# Nanobody mutations against a Barnesiella DUF4252 domain-containing protein

Target, the DUF4252 domain-containing protein: MLVMKRLYKILITSLLLVGTSVAQAQEGLAIAPLFAGQYNHDKQAVVVLIKGDKLKEYHLSLFRSIAITDRPDDVALFEAAVRADSSKANNSETVKSGNNTIAGYYQLPPASPGGENRFILFRKLSPDDATLIYLEGHTQLDRLIKLFINKKQ

Starting nanobody, numbered sequentially rather than by an antibody scheme: QVQLVESGGGSVQAGGSLRLSCAASGNIFKRYAMGWFRQAPGKEREGVAALIGYAGLTYYADSVKGRFTVSLDNAKNTVYLQMNSLKPEDTALYYCAAGRNVVVNLDDFLGNADYWGQGTQVTVSA

Predicted structure:
């Protein structure tokens, strides 16, 4: 009884809330497993999923993000996944501090013809802290950098 | 651990403005998404606005879009809700909340918030 409850909760949570959304939105990307649910209940992570009419003014259909804190192994994992996907970019911008790349912003072509552009916005705030943002929409990278990275404060 | 304290509520006439504040203990803007919620008498609590500070993203319920603005003061660890062109329908107890797992479906944020303030009353007379 109790063991079946635990297995049932794990299965339902993994399949219904995150797994299906990740598979549709990010198919074929190295960052996709990061959004599969492993951070949803992590006290050192903030996980955001936004879609639908809330994004219309941004010309986006999907906004996903994970911000992690005090997690050097996860920062390294995020950085490696983003680097793997960066080879797919048709437009990009990187930010460096010395010889180290501390941010990478990438526009990827649609997963299929006629689809929406895909975007990866990654910032390594420190060796232990990072923000990963994944977007889909009919927009361009420089507009998204202005909206989400270089917003005037 | 995290304490949220709302302030700035009060009574105004329709068409007036108020600014609500949500002061937070600790450094929450890196570790939480922030939201404003309200509950009118006899109604369920509903989402008003959200701020994902690390991503620079804000969003609003349709009923307040164009009239309300959420903002963050990092130095004071405080989130604001500027409410303009207030209507009698905006009368409610207003809460701020902080959460680590945010889905834009307002029911999911409401159900997953980690911390809540005690609320501040806003009353808008005709």
């Amino acid at each position: 009884m109790l063991v079946m409850k635990r297995l049932y909760k794990i299965l339902i949570t993994s399949l219904l809330l995150v797994g299906t959304s990740v598979a549709q939105a990010q198919e074929g990307l190295a960052i996709a497993p990061l959004f599969a649910g492993q951070y949803n209940h992590d006290k050192q992570a903030v996980v955001v999923l936004i879609k639908g009419d809330k994004l219309k003014e941004y010309h986006l259909s999907l906004f996903r993000s994970i911000a992690i804190t005090d997690r050097p192994d996860d920062v390294a994992l995020f950085e490696a996944a983003v680097r793997a996907d960066s080879s797919k970019a048709n437009n990009s911008e990187t930010v460096k501090s010395g010889n180290n790349t501390i941010a990478g912003y990438y526009q990827l072509p649609p997963a299929s013809p006629g689809g929406e552009n895909r975007f990866i916005l990654f910032r390594k705030l420190s060796p232990d802290d990072a923000t990963l943002i994944y977007l889909e929409g009919h927009t361009q990278l420089d507009r998204l950098i202005k909206l989400f990275i270089n917003k005037k404060q | 651990q995290v304490q949220l304290v709302e302030s700035g509520g009060g009574s105004v006439q329709a068409g007036g403005s108020l600014r609500l504040s949500c002061a937070a203990s600790g450094n929450i803007f890196k570790r939480y998404a922030m939201g404003w919620f309200r509950q009118a008498p006899g109604k369920e609590r509903e989402g008003v606005a959200a701020l994902i500070g690390y991503a620079g993203l804000t969003y609003y319920a349709d009923s307040v879009k164009g009239r309300f603005t959420v903002s963050l003061d990092n130095a004071k660890n405080t989130v604001y809700l500027q409410m303009n062109s207030l209507k009698p329908e905006d009368t409610a107890l207003y809460y701020c909340a902080a959460g680590r797992n945010v889905v834009v479906n307002l029911d999911d944020f409401l159900g997953n918030a980690d911390y809540w303030g005690q609320g501040t009353q806003v009353t808008v007379s005709a």

All structures and outcomes here came from a predictive model, and none was measured.

## The CDR2 tip and the CDR3 backbone

The first mutant was Tyr54Gln, in CDR2. The tyrosine lay across the target's strand residues Val46, Ser65, Ala67 and Thr131, and hydrogen-bonded to Ser65. The mutant ranked far worse than the starting design, and the model could not place it reliably. Glutamine can form hydrogen bonds, but probably could not cover this surface as a flat ring did.

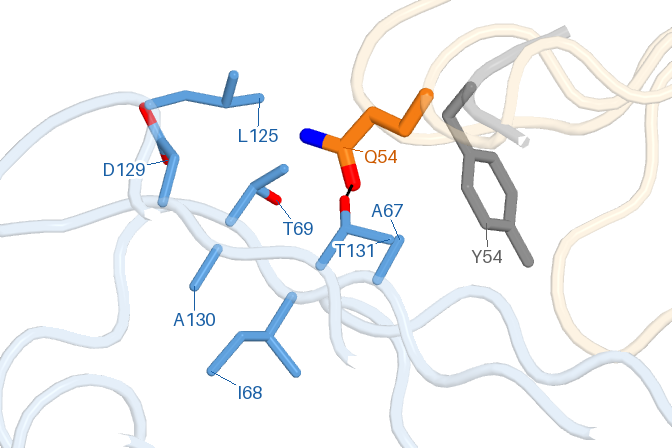
Tyr54Gln near target Ala67, Thr69 and Thr131, with the old side chain in gray, the new one in orange and target residues in blue. These views use one predicted model apiece and draw its polar contacts as dashes; the text goes by what most predictions agree on, which may be fewer bonds.

Next door, Ala55Ile enlarged a residue that touched target Phe63. This was a poorer predicted binder. Isoleucine still reached Phe63, but the nanobody's Leu57 lost contact with target Phe148, suggesting that the branched side chain nudged the loop out of position.

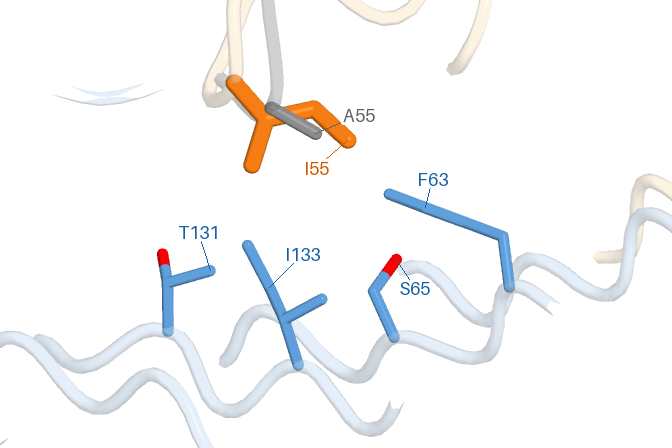
Ala55Ile with target Phe63, Ser65, Thr131 and Ile133.

Arg100Ile/Val103Thr changed CDR3. Arg100 rested against target Lys43 and Val46 and made backbone hydrogen bonding with Val47, while Val103 only grazed target Leu49. The calculation strongly disfavored the pair and gave no dependable complex. Losing arginine's long side chain may have mattered, but the two effects could not be separated.

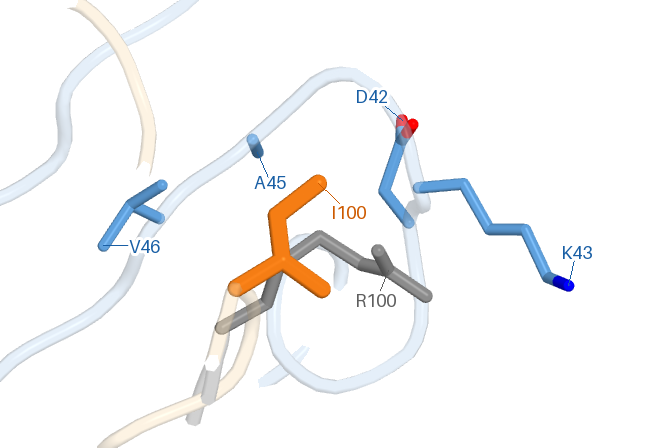
Arg100Ile with target Asp42, Lys43, Ala45 and Val46.

Tyr54Arg again replaced the ring covering target Val46, Ser65, Ala67 and Thr131. It ranked far worse, with no convincing docked arrangement. Length and hydrogen-bonding ability were apparently not enough, and a charged, flexible side chain may be a poor match for this uncharged patch.

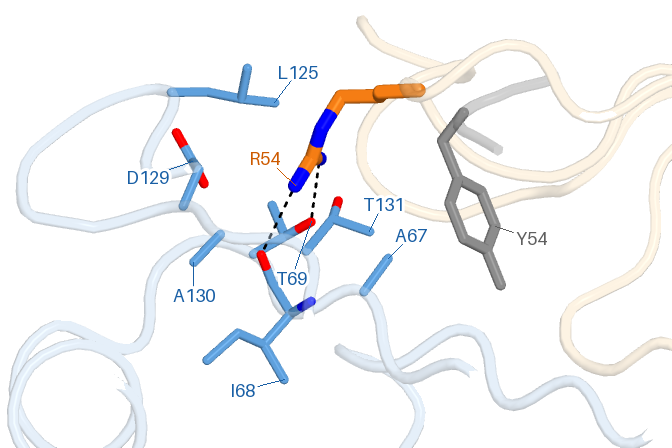
Tyr54Arg near target Ala67, Thr69, Asp129 and Thr131.

Gly56Leu added a side chain where the CDR2 backbone hydrogen-bonded to target Lys151. The ranking was essentially unchanged. Leucine leaned against Lys151 and the hydrogen bond disappeared, plausibly an even trade. The starting design remained the current lead.

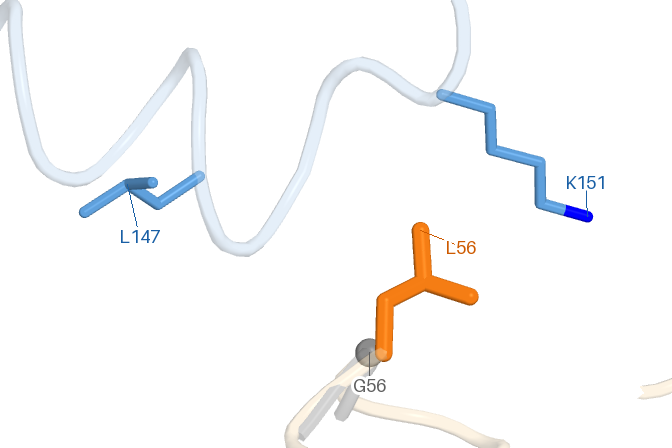
Gly56Leu with target Leu147 and Lys151.

Tyr54Ile/Val104Phe combined removal of the ring beside target Ser65 with a larger residue at 104, whose backbone bonded to that of target Leu49. The result was a much poorer predicted binder whose position on the target was uncertain. That fitted the other Tyr54 substitutions, although the phenylalanine could also have contributed.

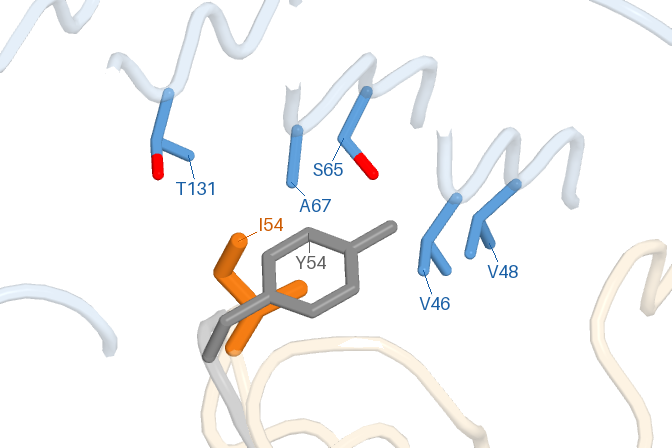
Tyr54Ile with target Val46, Val48, Ser65, Ala67 and Thr131.

## CDR3 beside the target's Asn40 loop

Asn101Pro replaced a side chain that touched target Asn40 and hydrogen-bonded to its backbone. It was heavily disfavored by the calculation, which found no trustworthy binding mode. The nanobody's flanking Arg100 and Val102 both paired with the backbone of target Val47, and proline's rigid ring probably distorted this strand-like stretch.

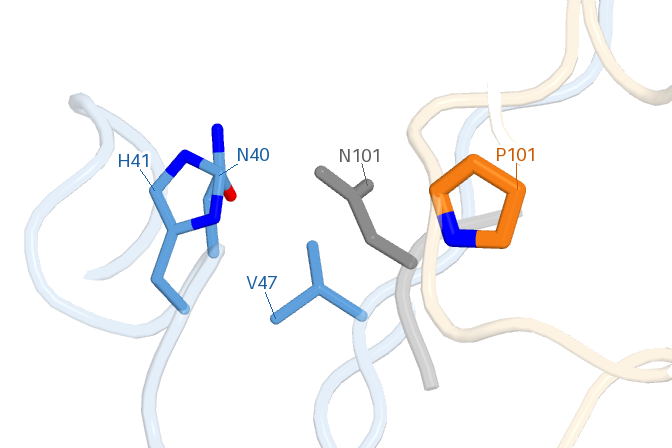
Asn101Pro with target Asn40, His41 and Val47.

Asn101Leu exchanged the same polar partner of target Asn40 for a hydrocarbon of similar size. This mutant ranked better and became the current lead. Leucine gave up the hydrogen bond but stayed against Asn40 and also reached target Val47. Nonpolar contact seemed worth more here, and leucine readily adopts an extended backbone.

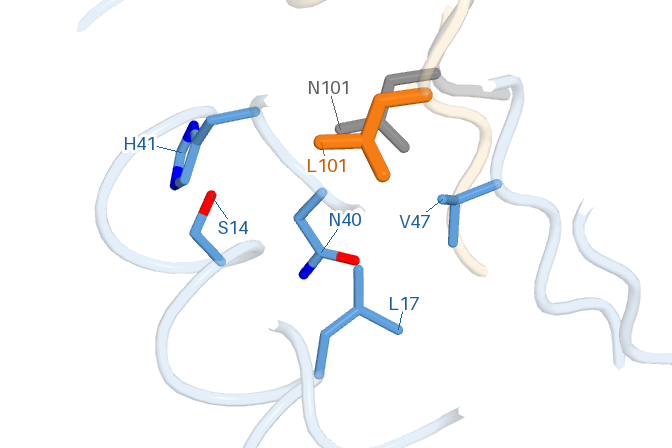
Asn101Leu with target Asn40, His41 and Val47 among the residues drawn.

On that background came Arg100Tyr. The arginine contacted target Lys43 and Val46, and in this lead also hydrogen-bonded to the Lys43 backbone. The mutant was a far poorer predicted binder. Tyrosine kept the backbone pairing with target Val47, but met Asn40 and His41 instead of Lys43 and Val46. Main-chain pairing alone was apparently insufficient, and the ring seemed unable to follow arginine's path.

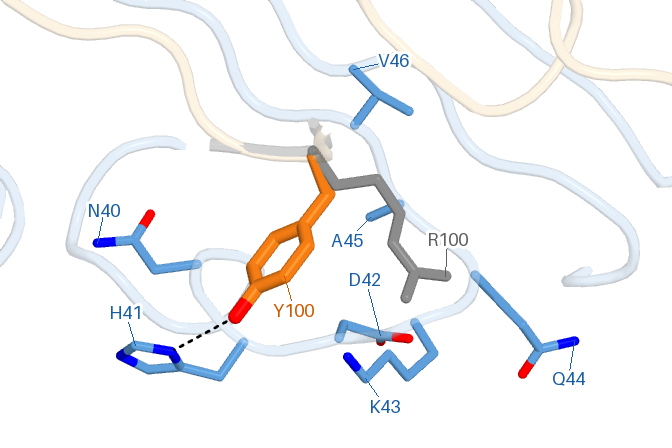
Arg100Tyr with the target stretch from Asn40 to Val46.

## Around target Val48 and Leu49

Ile52Trp put a large ring at the CDR2 position that sat against target Val48. It ranked far below the current lead and could not be docked with confidence. The likeliest explanation was too little room for tryptophan against the target's strands.

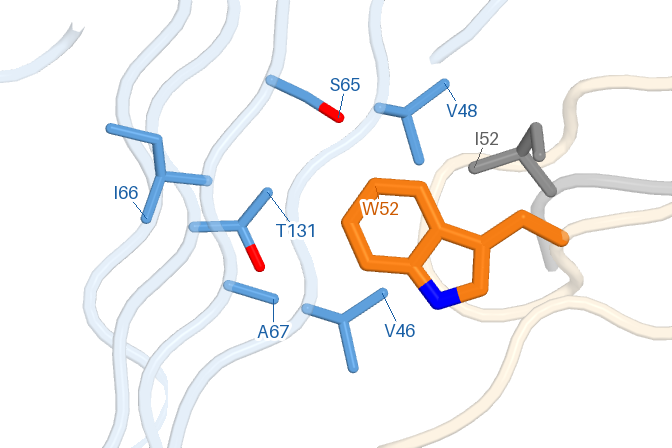
Ile52Trp with target Val46, Val48, Ser65 and Ala67.

Val104Gly removed the side chain from a residue whose contact was a backbone hydrogen bond with target Leu49. The calculation favored it, so the current lead now carried Asn101Leu/Val104Gly. The backbone bond survived, and the nanobody's Val103 came into firmer contact with Leu49. Glycine's small size and flexibility may have let the loop settle closer.

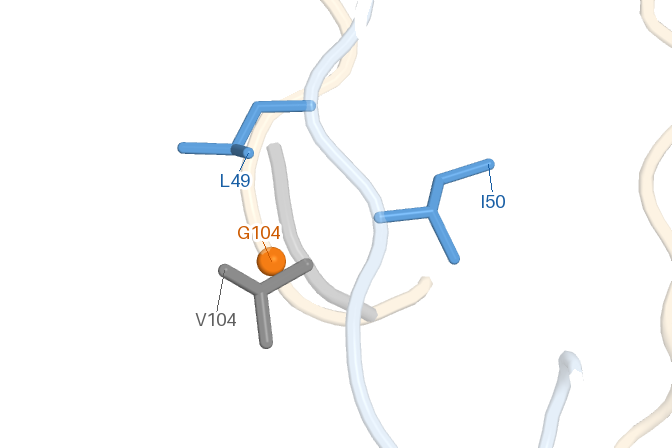
Val104Gly with target Leu49 and Ile50.

Ala33Ser/Arg100Phe altered a CDR1 alanine that just brushed target Val46, along with the arginine lying against target Lys43 and Val46. This was a much poorer predicted binder, and no reliable complex emerged. Given the tyrosine result, another ring at 100 was the natural suspect, but Ala33Ser was never tested alone.

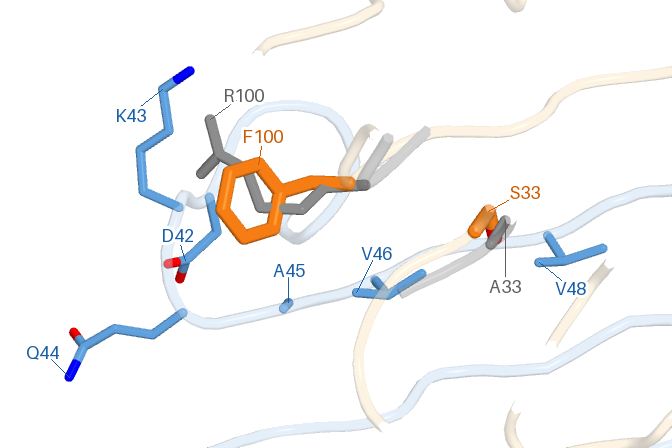
Ala33Ser/Arg100Phe with target Asp42 through Val46 and Val48.

## CDR2 near target Ile50 and Phe63

Tyr59His changed a CDR2 ring that spanned target Ile50 and the helical Lys54. It ranked far worse. Histidine retained only Lys54; elsewhere, the nanobody's Val103 lost target Leu49, while its Arg31 gained contact with target Thr69. A smaller, more polar ring probably could not cover Ile50.

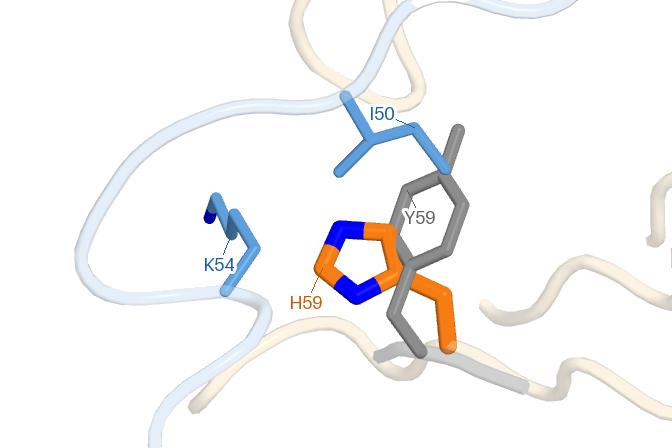
Tyr59His with target Ile50 and Lys54.

Leu57Ile/Leu101Gly involved both loops. Leu57 nestled among the target's aromatic Tyr58, Phe63 and Phe148, and Leu101 touched target Asn40 and Val47. The pair was disfavored by the calculation, and the nanobody shifted on the target. Ile57 kept both phenylalanines but swapped Tyr58 for target Ile50, and Gly101 made backbone bonds with target Ala45 and Val47.

Other contacts appeared, including hydrogen bonds from the nanobody's Tyr54 and Val102 to the target backbone. However, its Gly56 and Thr58 lost their bonds to target Lys151 and Tyr58, and its Tyr59 left target Ile50. The gains seemingly did not cover the losses, and neither mutation could be singled out.

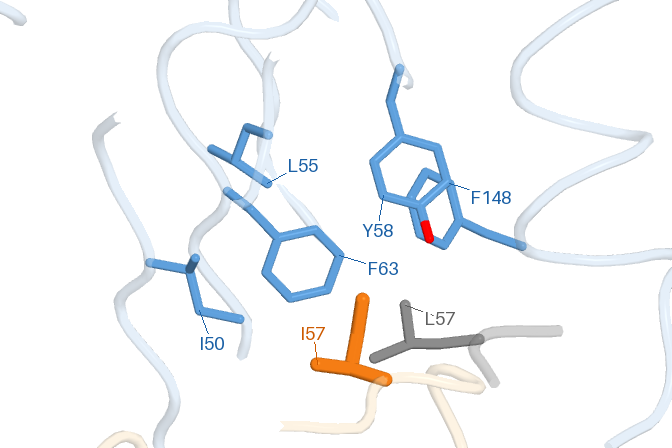
Leu57Ile with target Ile50, Leu55, Tyr58, Phe63 and Phe148.

Ala55Tyr returned to the small residue beside target Phe63. The mutant was a far poorer predicted binder. The new ring touched target Phe63, Ser65, Thr131 and Ile133 and hydrogen-bonded to Ser65, but the nanobody's Tyr54 lost Ser65 altogether and its Gly56 lost the bond to target Lys151. As with isoleucine, added bulk appeared to come at the expense of neighboring contacts.

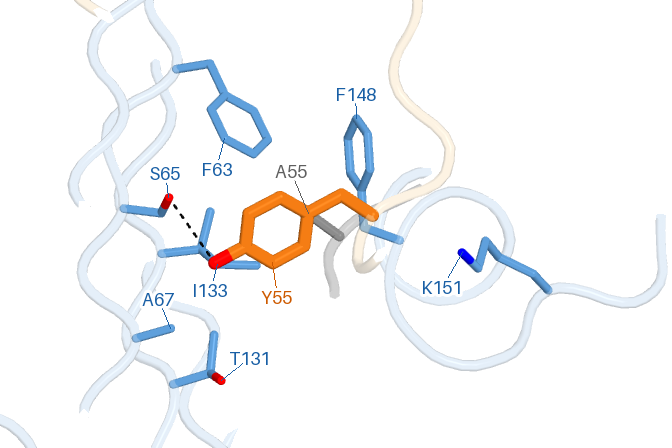
Ala55Tyr with target Phe63, Ser65, Thr131, Ile133 and Lys151.

## The rim near target Lys54

Asn105Asp/Leu110Lys introduced two charges into CDR3. Asn105 had only a marginal contact with target Lys54, and Leu110 had no consistent partner on the target. This mutant ranked better and took over as the current lead. Neither new residue made a stable target contact, so the contacts did not explain the gain. Longer-range electrostatics or a change in loop shape was possible, and either mutation could have been responsible.

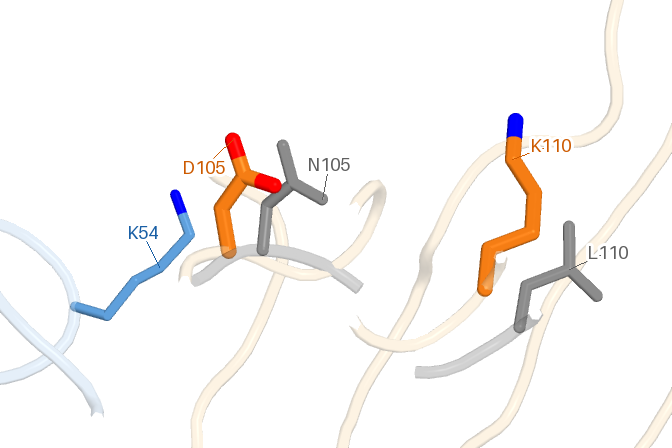
Asn105Asp/Leu110Lys with target Lys54.

Tyr59Phe removed the hydroxyl from the ring against target Ile50 and Lys54. It ranked about level with the current lead and was not carried forward. Phenylalanine kept both contacts, although the nanobody's Leu57 lost touch with target Leu55. Together with the histidine result, this suggested that the hydrophobic ring mattered more than the hydroxyl.

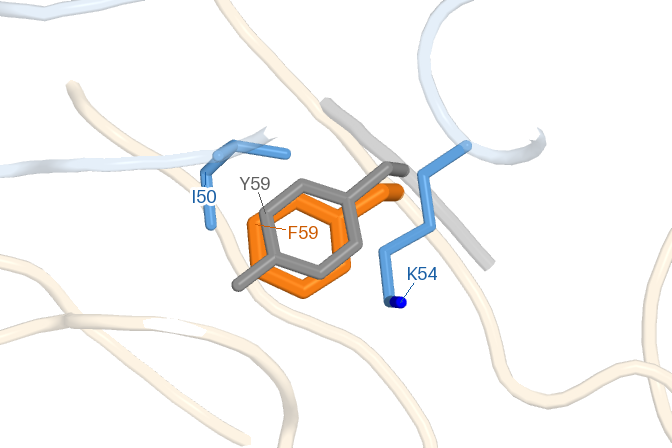
Tyr59Phe with target Ile50 and Lys54.

## What the predictions favored

The best design carried Asn101Leu/Val104Gly/Asn105Asp/Leu110Lys. It was a far better predicted binder than the starting nanobody, with a confidently modelled interface.

Its sequence: QVQLVESGGGSVQAGGSLRLSCAASGNIFKRYAMGWFRQAPGKEREGVAALIGYAGLTYYADSVKGRFTVSLDNAKNTVYLQMNSLKPEDTALYYCAAGRLVVGDLDDFKGNADYWGQGTQVTVSA

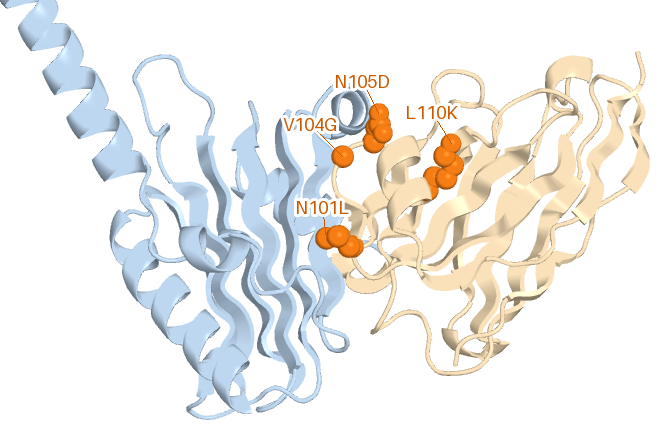
The whole final complex, with the target in pale blue, the nanobody in pale orange and side chains that differ from the start as orange spheres.

In CDR3, the predictions favored a backbone paired with target Val47 and Leu49 through nanobody positions 100, 102 and 104. The preferred side chains were arginine at 100 against target Lys43 and Val46, leucine at 101 against target Asn40 and Val47, and glycine at 104. Asp105 and Lys110 were favored together, for unclear reasons.

In CDR2, they favored tyrosine at 54 over the target's Ser65 patch, compact isoleucine at 52 against target Val48, small alanine at 55 beside target Phe63, and tyrosine or phenylalanine at 59 over target Ile50 and Lys54. Position 56 tolerated glycine or leucine. The best design also kept Leu57 among the target's aromatics and the CDR1 salt bridge from Arg31 to target Asp70, though neither was tested in isolation.

By these predictions, the changes to avoid were loss of the ring at 54, replacement of Arg100, proline at 101, histidine at 59, and extra bulk at 52 or 55.